# Interface mutations in a minibinder against a DUF7793 domain-containing protein

The binder covered a largely hydrophobic surface, formed by a helix and neighbouring loops, on a DUF7793 domain-containing protein from a Flavobacteriales bacterium. All structures and binding effects described here were computed, not measured.

Target sequence: MAPGETIEVRLAVLQLRADGIVEIRFKPGLTTDVAGVQEVVTARRRICGSGPRRVMVVLAPDVDFELGTTTTDTAPMVADRTVAEATVATTALNEKLARMYYDYIRHPFPTSVHTSEAEAVAWLLQQT

Starting binder, 64 residues: MPRRRIPISALYDGDIPLSAAMWLVRYLFEAGRYDPSDGDEVEISDEEEREARRELERFIEANR

Here is the predicted structure of the unmutated complex.
Amino acid sequence: MAPGETIEVRLAVLQLRADGIVEIRFKPGLTTDVAGVQEVVTARRRICGSGPRRVMVVLAPDVDFELGTTTTDTAPMVADRTVAEATVATTALNEKLARMYYDYIRHPFPTSVHTSEAEAVAWLLQQT
Amino acid sequence: MPRRRIPISALYDGDIPLSAAMWLVRYLFEAGRYDPSDGDEVEISDEEEREARRELERFIEANR
């Protein structure tokens, strides 16, 4: 995968950044369902390539975090493609929900929640 | 009816499904009883606590 390449699926746009981070940016105003989450997972595996990659998940302000996370167990599906995963949550509600998700669902790679993309990128670049 | 600050986790006994815990957080936020920027506690009366517990039980049962 070349830097700057994107994959668009129904729920999100995925991009391989120049710094090697895979960005998954969720679209606003959509209902998260099992099929949509599976499309994101498939695209994530594809854009990571032979990976693994540092992954940044950017939530839309109005996306219901629990809908997407309570319908699938995605961590095993991406573990071999993931160095670490950071979630960017720009509302206090989404930040709380994301922290609950990671506290409840154990991941086989480091995870973190941030309120800005810059903080998430900085944290991810420290992960090896 | 005096209000007190309690942790959100005090509104249920033991483990509940993640979906129910997230639903409860949203319920309290939408009811104006929870400010996520102010930690993990809510300011709530005894009557509001009983109502929240009933609504949570209804959600859990409806989504069993």

On the binder's first helix, Leu18 lay against target Thr70, Tyr101, Tyr104 and Ile105, and Met22 against target Phe65, Thr70 and Leu97. Val25 met target Lys96, Leu97 and Met100, and Phe29 met target Leu93. In the following binder loop, Pro36 rested on target Ala92 and Leu93, and Asp40 formed a salt bridge with target Lys96.

Each design was made from, and compared with, the best binder so far, termed the incumbent. All mutations were in the binder.

## The first helix and the following loop

Tyrosine in place of Leu18, with isoleucine in place of Pro36, was predicted to be strongly deleterious. Tyr18 kept the leucine's partners, whereas Ile36 held target Ala92 but lost Leu93. New contacts elsewhere, including hydrogen bonds to target Thr70 and Lys96, did not compensate. The larger ring may have fitted poorly, or the loop may have needed proline's rigidity.

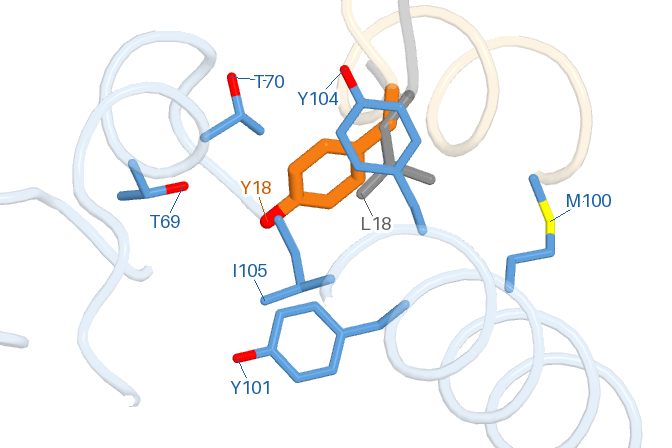
Tyrosine in place of Leu18 near target Thr70, Tyr101 and Tyr104, with the old side chain gray, the new orange and target residues blue. Only one of the repeated predictions is pictured each time, with dashes for its possible hydrogen bonds; the text follows the consensus of the predictions, so the two can differ.

With threonine in place of Ala21 and tyrosine in place of Arg26, the design was far less likely to bind, by the model. Ala21 had only grazed target Met100, as Arg26 had grazed target Asp64, Leu93 and Leu97. No reliable binding arrangement emerged, so contacts could not explain the loss.

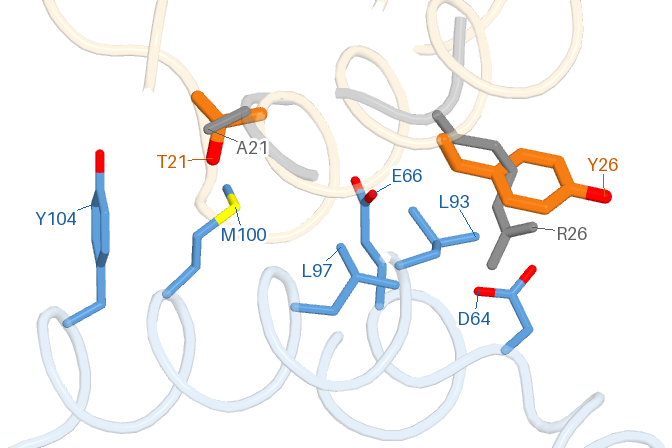
Threonine in place of Ala21 and tyrosine in place of Arg26, near target Asp64, Leu93 and Met100.

Asparagine in place of Met22 and serine in place of Arg26 made the modelled interface deteriorate sharply. The binder could no longer be placed with confidence. A short, polar asparagine would plausibly cover target Phe65 and Leu97 less well than methionine, although the serine may have contributed.

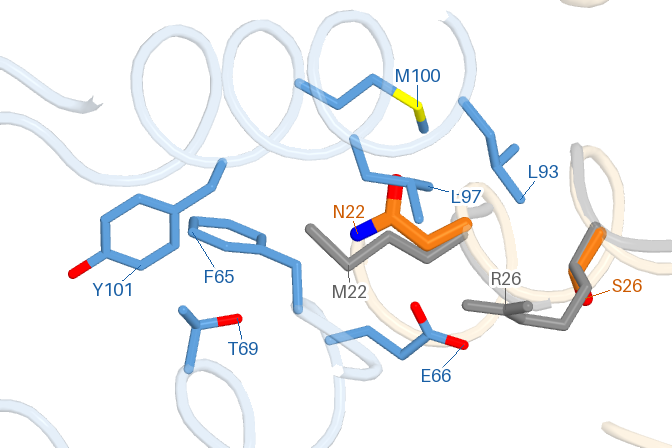
Asparagine in place of Met22 and serine in place of Arg26, superimposed on the earlier pose near target Phe65 and Leu97.

Glutamine in place of Ala21, with arginine in place of Glu57, was predicted to be neutral and was not retained. Gln21 only brushed target Met100 and Tyr104. Position 57, on the second helix, made no lasting target contact with either charge.

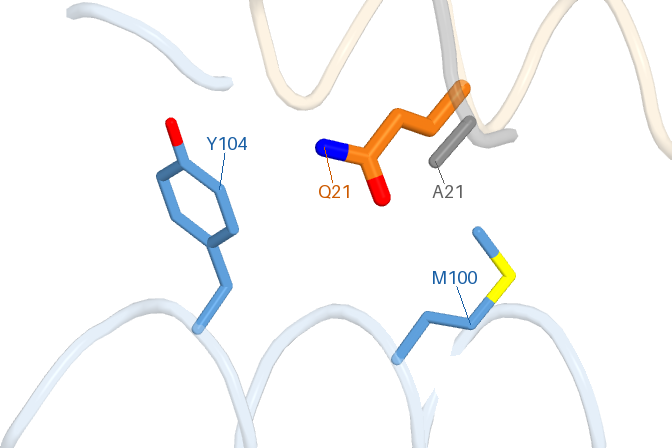
Glutamine in place of Ala21, beside target Met100 and Tyr104.

A design with histidine in place of Tyr34 and glutamate in place of Asp40 was less likely to bind, by the model. Loop position 34 still only skirted target Lys96, and Glu40 preserved the salt bridge to it. Farther away, Leu18 lost target Ile105. Conserving the charge was not enough, and the contacts gave no clear cause.

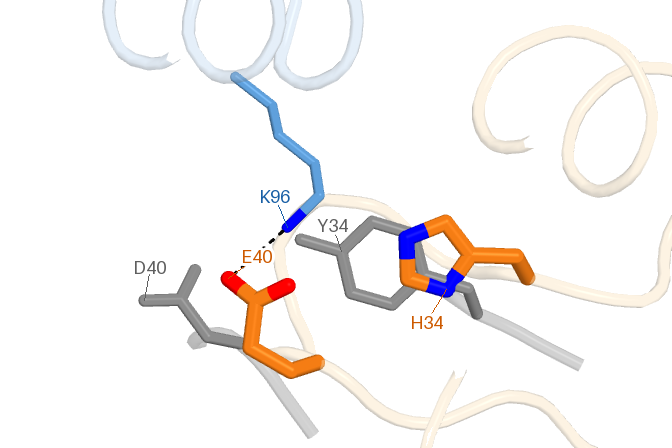
Histidine in place of Tyr34 and glutamate in place of Asp40, around target Lys96.

Alanine in place of Met22, combined with isoleucine in place of Phe29, was predicted to be highly deleterious. No dependable pose was obtained. Both mutations shrank hydrophobic side chains, probably removing cover from target Phe65, Leu97 and Leu93, but their effects were not separated.

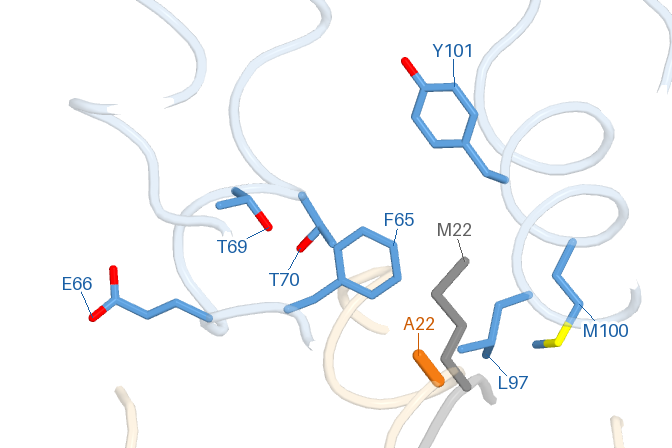
Alanine in place of Met22, facing target Phe65, Thr70 and Leu97.

With alanine in place of Ile8 and methionine in place of Leu18, the modelled interface deteriorated. Loop position 8 had no stable target contact before or after. Met18 kept the leucine's partners, while Val25 lost target Lys96. Methionine's flexibility may have been costly, or Ile8 may have supported the binder's own fold.

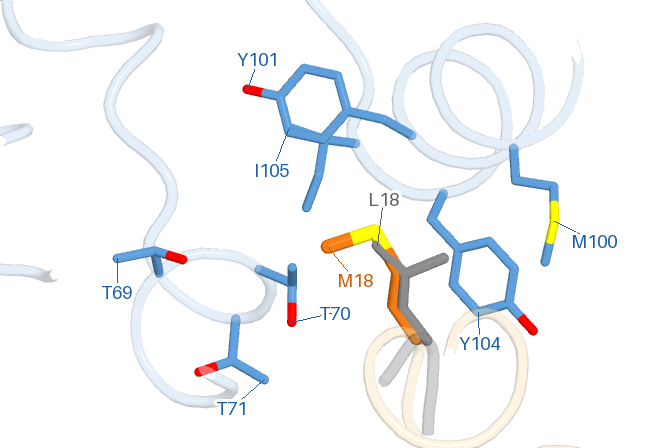
Methionine in place of Leu18, among target Thr70, Tyr101, Tyr104 and Ile105.

Methionine in place of Leu18 recurred with histidine in place of Met22, and the pair was predicted to be deleterious. Met18 again preserved its contacts. His22 retained target Thr70 and Leu97, added Met100 and hydrogen-bonded to the Leu97 backbone, but lost Phe65. That exchange may have been unfavorable, although Met18 could also have been responsible.

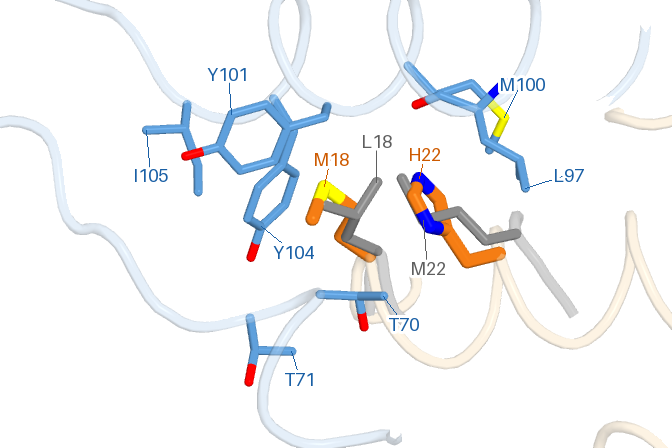
Methionine in place of Leu18 and histidine in place of Met22, near target Thr70, Leu97 and Met100.

## The centre and flanks of the interface

Lysine in place of Arg26, with arginine in place of Glu57, left the modelled interface about as favorable as before. Where Arg26 had made only glancing contact, Lys26 formed a salt bridge with target Asp64 and a hydrogen bond to the backbone of target Val63. Arg57 remained unengaged. Exposed polar contacts compete with water, which may explain why the incumbent stood.

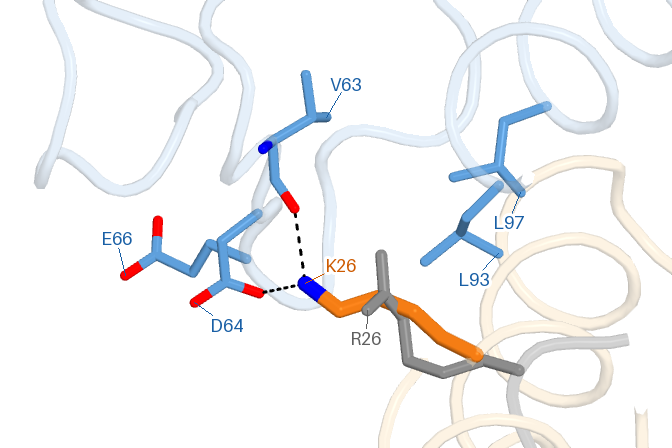
Lysine in place of Arg26, near target Val63 and Asp64.

Phenylalanine in place of Trp23 and alanine in place of Ser37 were together predicted to be neutral, and neither was kept. Neither aromatic ring at position 23, on the first helix, engaged the target steadily. In the loop, Ala37 gave up only a marginal contact with target Ala92.

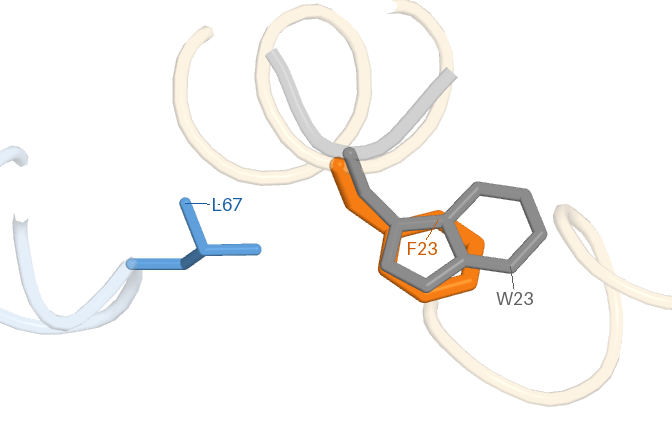
Phenylalanine in place of Trp23, with target Leu67.

Histidine in place of Leu18 and serine in place of Met22 made binding much less likely, by the model. His18 kept target Thr70 and Tyr104 and gained Met100, but lost Tyr101 and Ile105. Ser22 scarcely reached target Leu97 and Met100. More polar side chains appeared ill suited to this hydrophobic centre.

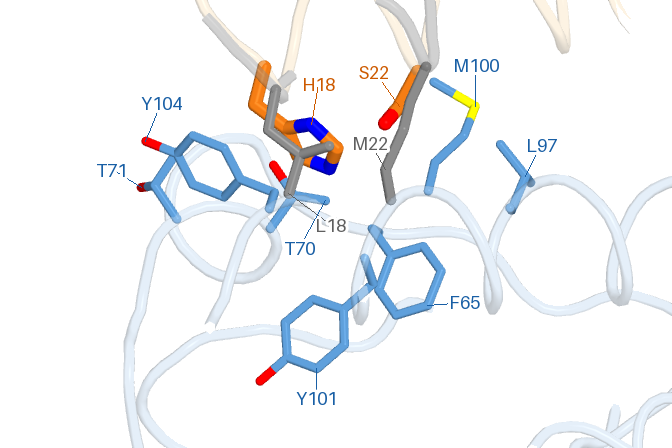
Histidine in place of Leu18 and serine in place of Met22, near target Phe65, Leu97, Tyr101 and Tyr104.

For lysine in place of Met22 with glutamine in place of Asp40, the prediction was strongly deleterious. The binder's position was uncertain. The pair put a charge where methionine had met target Phe65 and Leu97, and removed the charge that had paired with target Lys96. Either change could have been damaging.

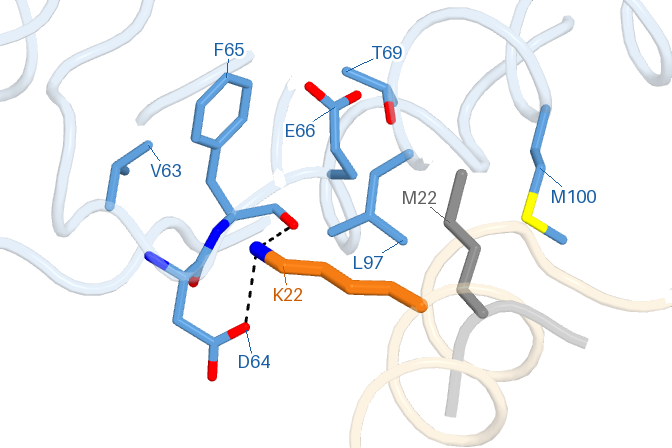
Lysine in place of Met22, near target Asp64, Phe65 and Leu97.

With lysine in place of both Trp23 and Arg26, the modelled interface improved, and this design became the incumbent. Unlike tryptophan, Lys23 formed a salt bridge with target Asp64, hydrogen-bonded to the Phe65 backbone and lay against Phe65 and Leu67. Lys26 also paired with target Asp64. Elsewhere, binder Tyr12 gained target Met100, and binder Ser19 and Asn63 hydrogen-bonded to the backbone of target Gly68.

Lysine's hydrocarbon stem and charged tip seemed to suit a loop with both hydrophobic and acidic residues. The earlier neutral design containing Lys26 pointed toward Lys23, but that mutation was not tested alone and the lysines may have cooperated.

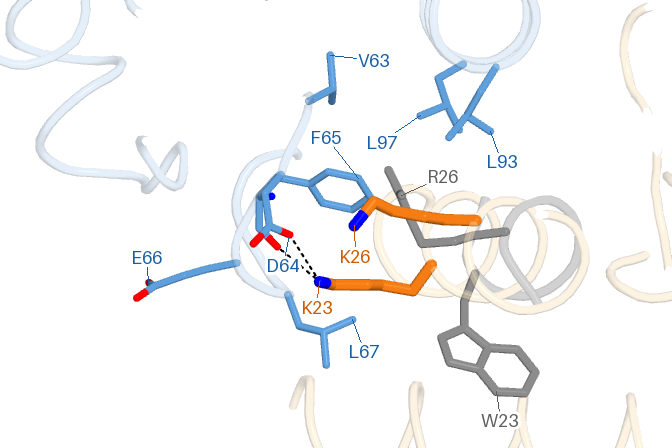
Lysine in place of both Trp23 and Arg26, beside target Val63, Asp64, Phe65 and Leu67.

## Around target Lys96 and the loop from Phe65 to Thr70

Arginine in place of Tyr34 and leucine in place of Phe59 caused a large deterioration of the modelled interface. In the new incumbent, Tyr34 had rested against target Lys96, and Phe59, on the second helix, against target Leu67. Arg34 kept its contact but brought a positive charge close to that lysine, while Leu59 hardly reached its partner. The recently gained Tyr12 and Asn63 contacts also disappeared. Repulsion and reduced packing were both plausible causes.

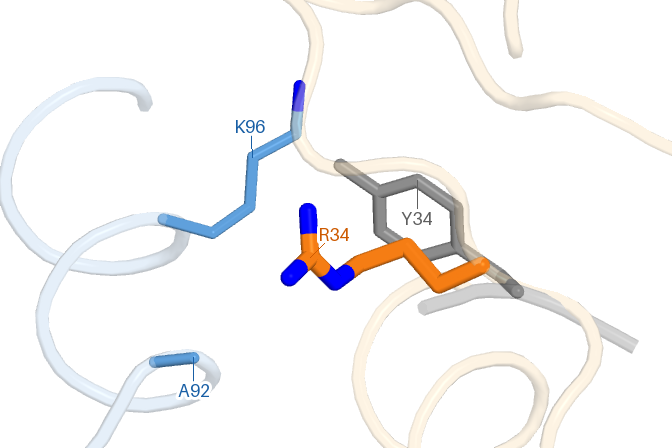
Arginine in place of Tyr34, near target Ala92 and Lys96.

Valine in place of Ile16, with glycine in place of Ser19, was predicted to be beneficial, and both were carried forward. Loop residue 16 lost its backbone hydrogen bond to target Tyr104. On the first helix, Gly19 kept a backbone hydrogen bond to target Thr70 but shed serine's contacts with target Phe65, Leu67 and Gly68. These losses did not explain the gain, though glycine may have let the helix sit more easily against the loop.

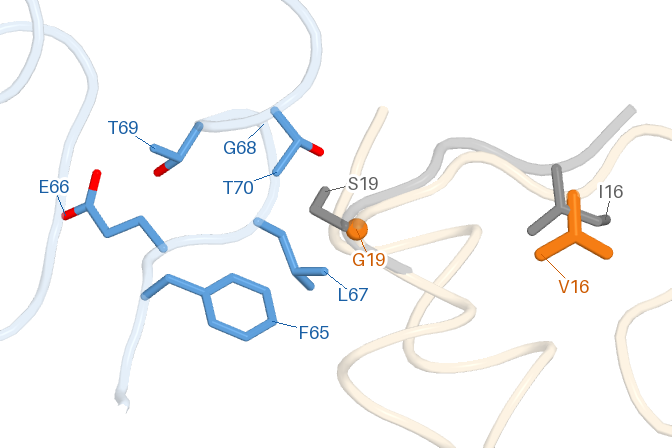
Valine in place of Ile16 and glycine in place of Ser19, with target Phe65 through Thr70.

Glutamine in place of Gly19 and serine in place of Val25 gave a design less likely to bind, by the model. Gln19 spread along the target loop and hydrogen-bonded to the backbone of its Gly68 and Thr69. Ser25, however, only skimmed target Leu97 and Met100, which valine had covered. Lys26 lost its salt bridge, Leu18 lost target Thr70, and Tyr12 lost target Met100. Glutamine may have displaced the helix, or the loss of valine's packing may have dominated.

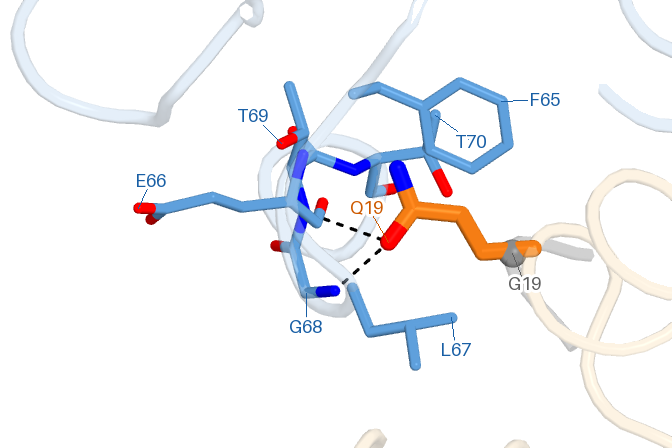
Glutamine in place of Gly19, alongside target Phe65 through Thr70.

## The whole interface

The best design carried valine in place of Ile16, glycine in place of Ser19, and lysine in place of both Trp23 and Arg26. By the model, it was far more likely to bind than the starting design, and its interface was predicted with confidence.

Final binder: MPRRRIPISALYDGDVPLGAAMKLVKYLFEAGRYDPSDGDEVEISDEEEREARRELERFIEANR

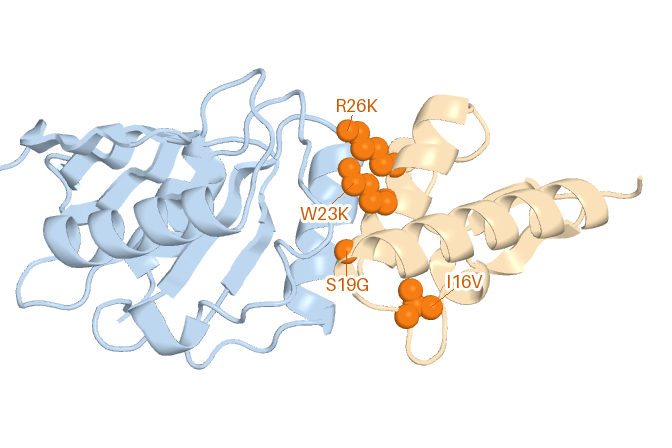
The final complex, with the target pale blue, the binder pale orange and side chains that differ from the start as orange spheres.

The predictions favored a hydrophobic helix face, with binder Leu18 against target Tyr101, Tyr104 and Ile105, Met22 against target Phe65 and Leu97, Val25 against target Leu97 and Met100, and Phe29 against target Leu93. Beside it, they favored lysines at positions 23 and 26 near target Asp64, and glycine at 19, tested together with valine at 16, near target Thr70. In the binder loop, they favored keeping Pro36 on target Ala92 and Leu93, and Tyr34 and Asp40 at target Lys96.

Because mutations came in pairs, the features to avoid were inferred: small or polar replacements on the hydrophobic face, even tyrosine or methionine at position 18, and positive charge near target Lys96. Additional hydrogen bonds and contacts did not by themselves ensure a better predicted interface.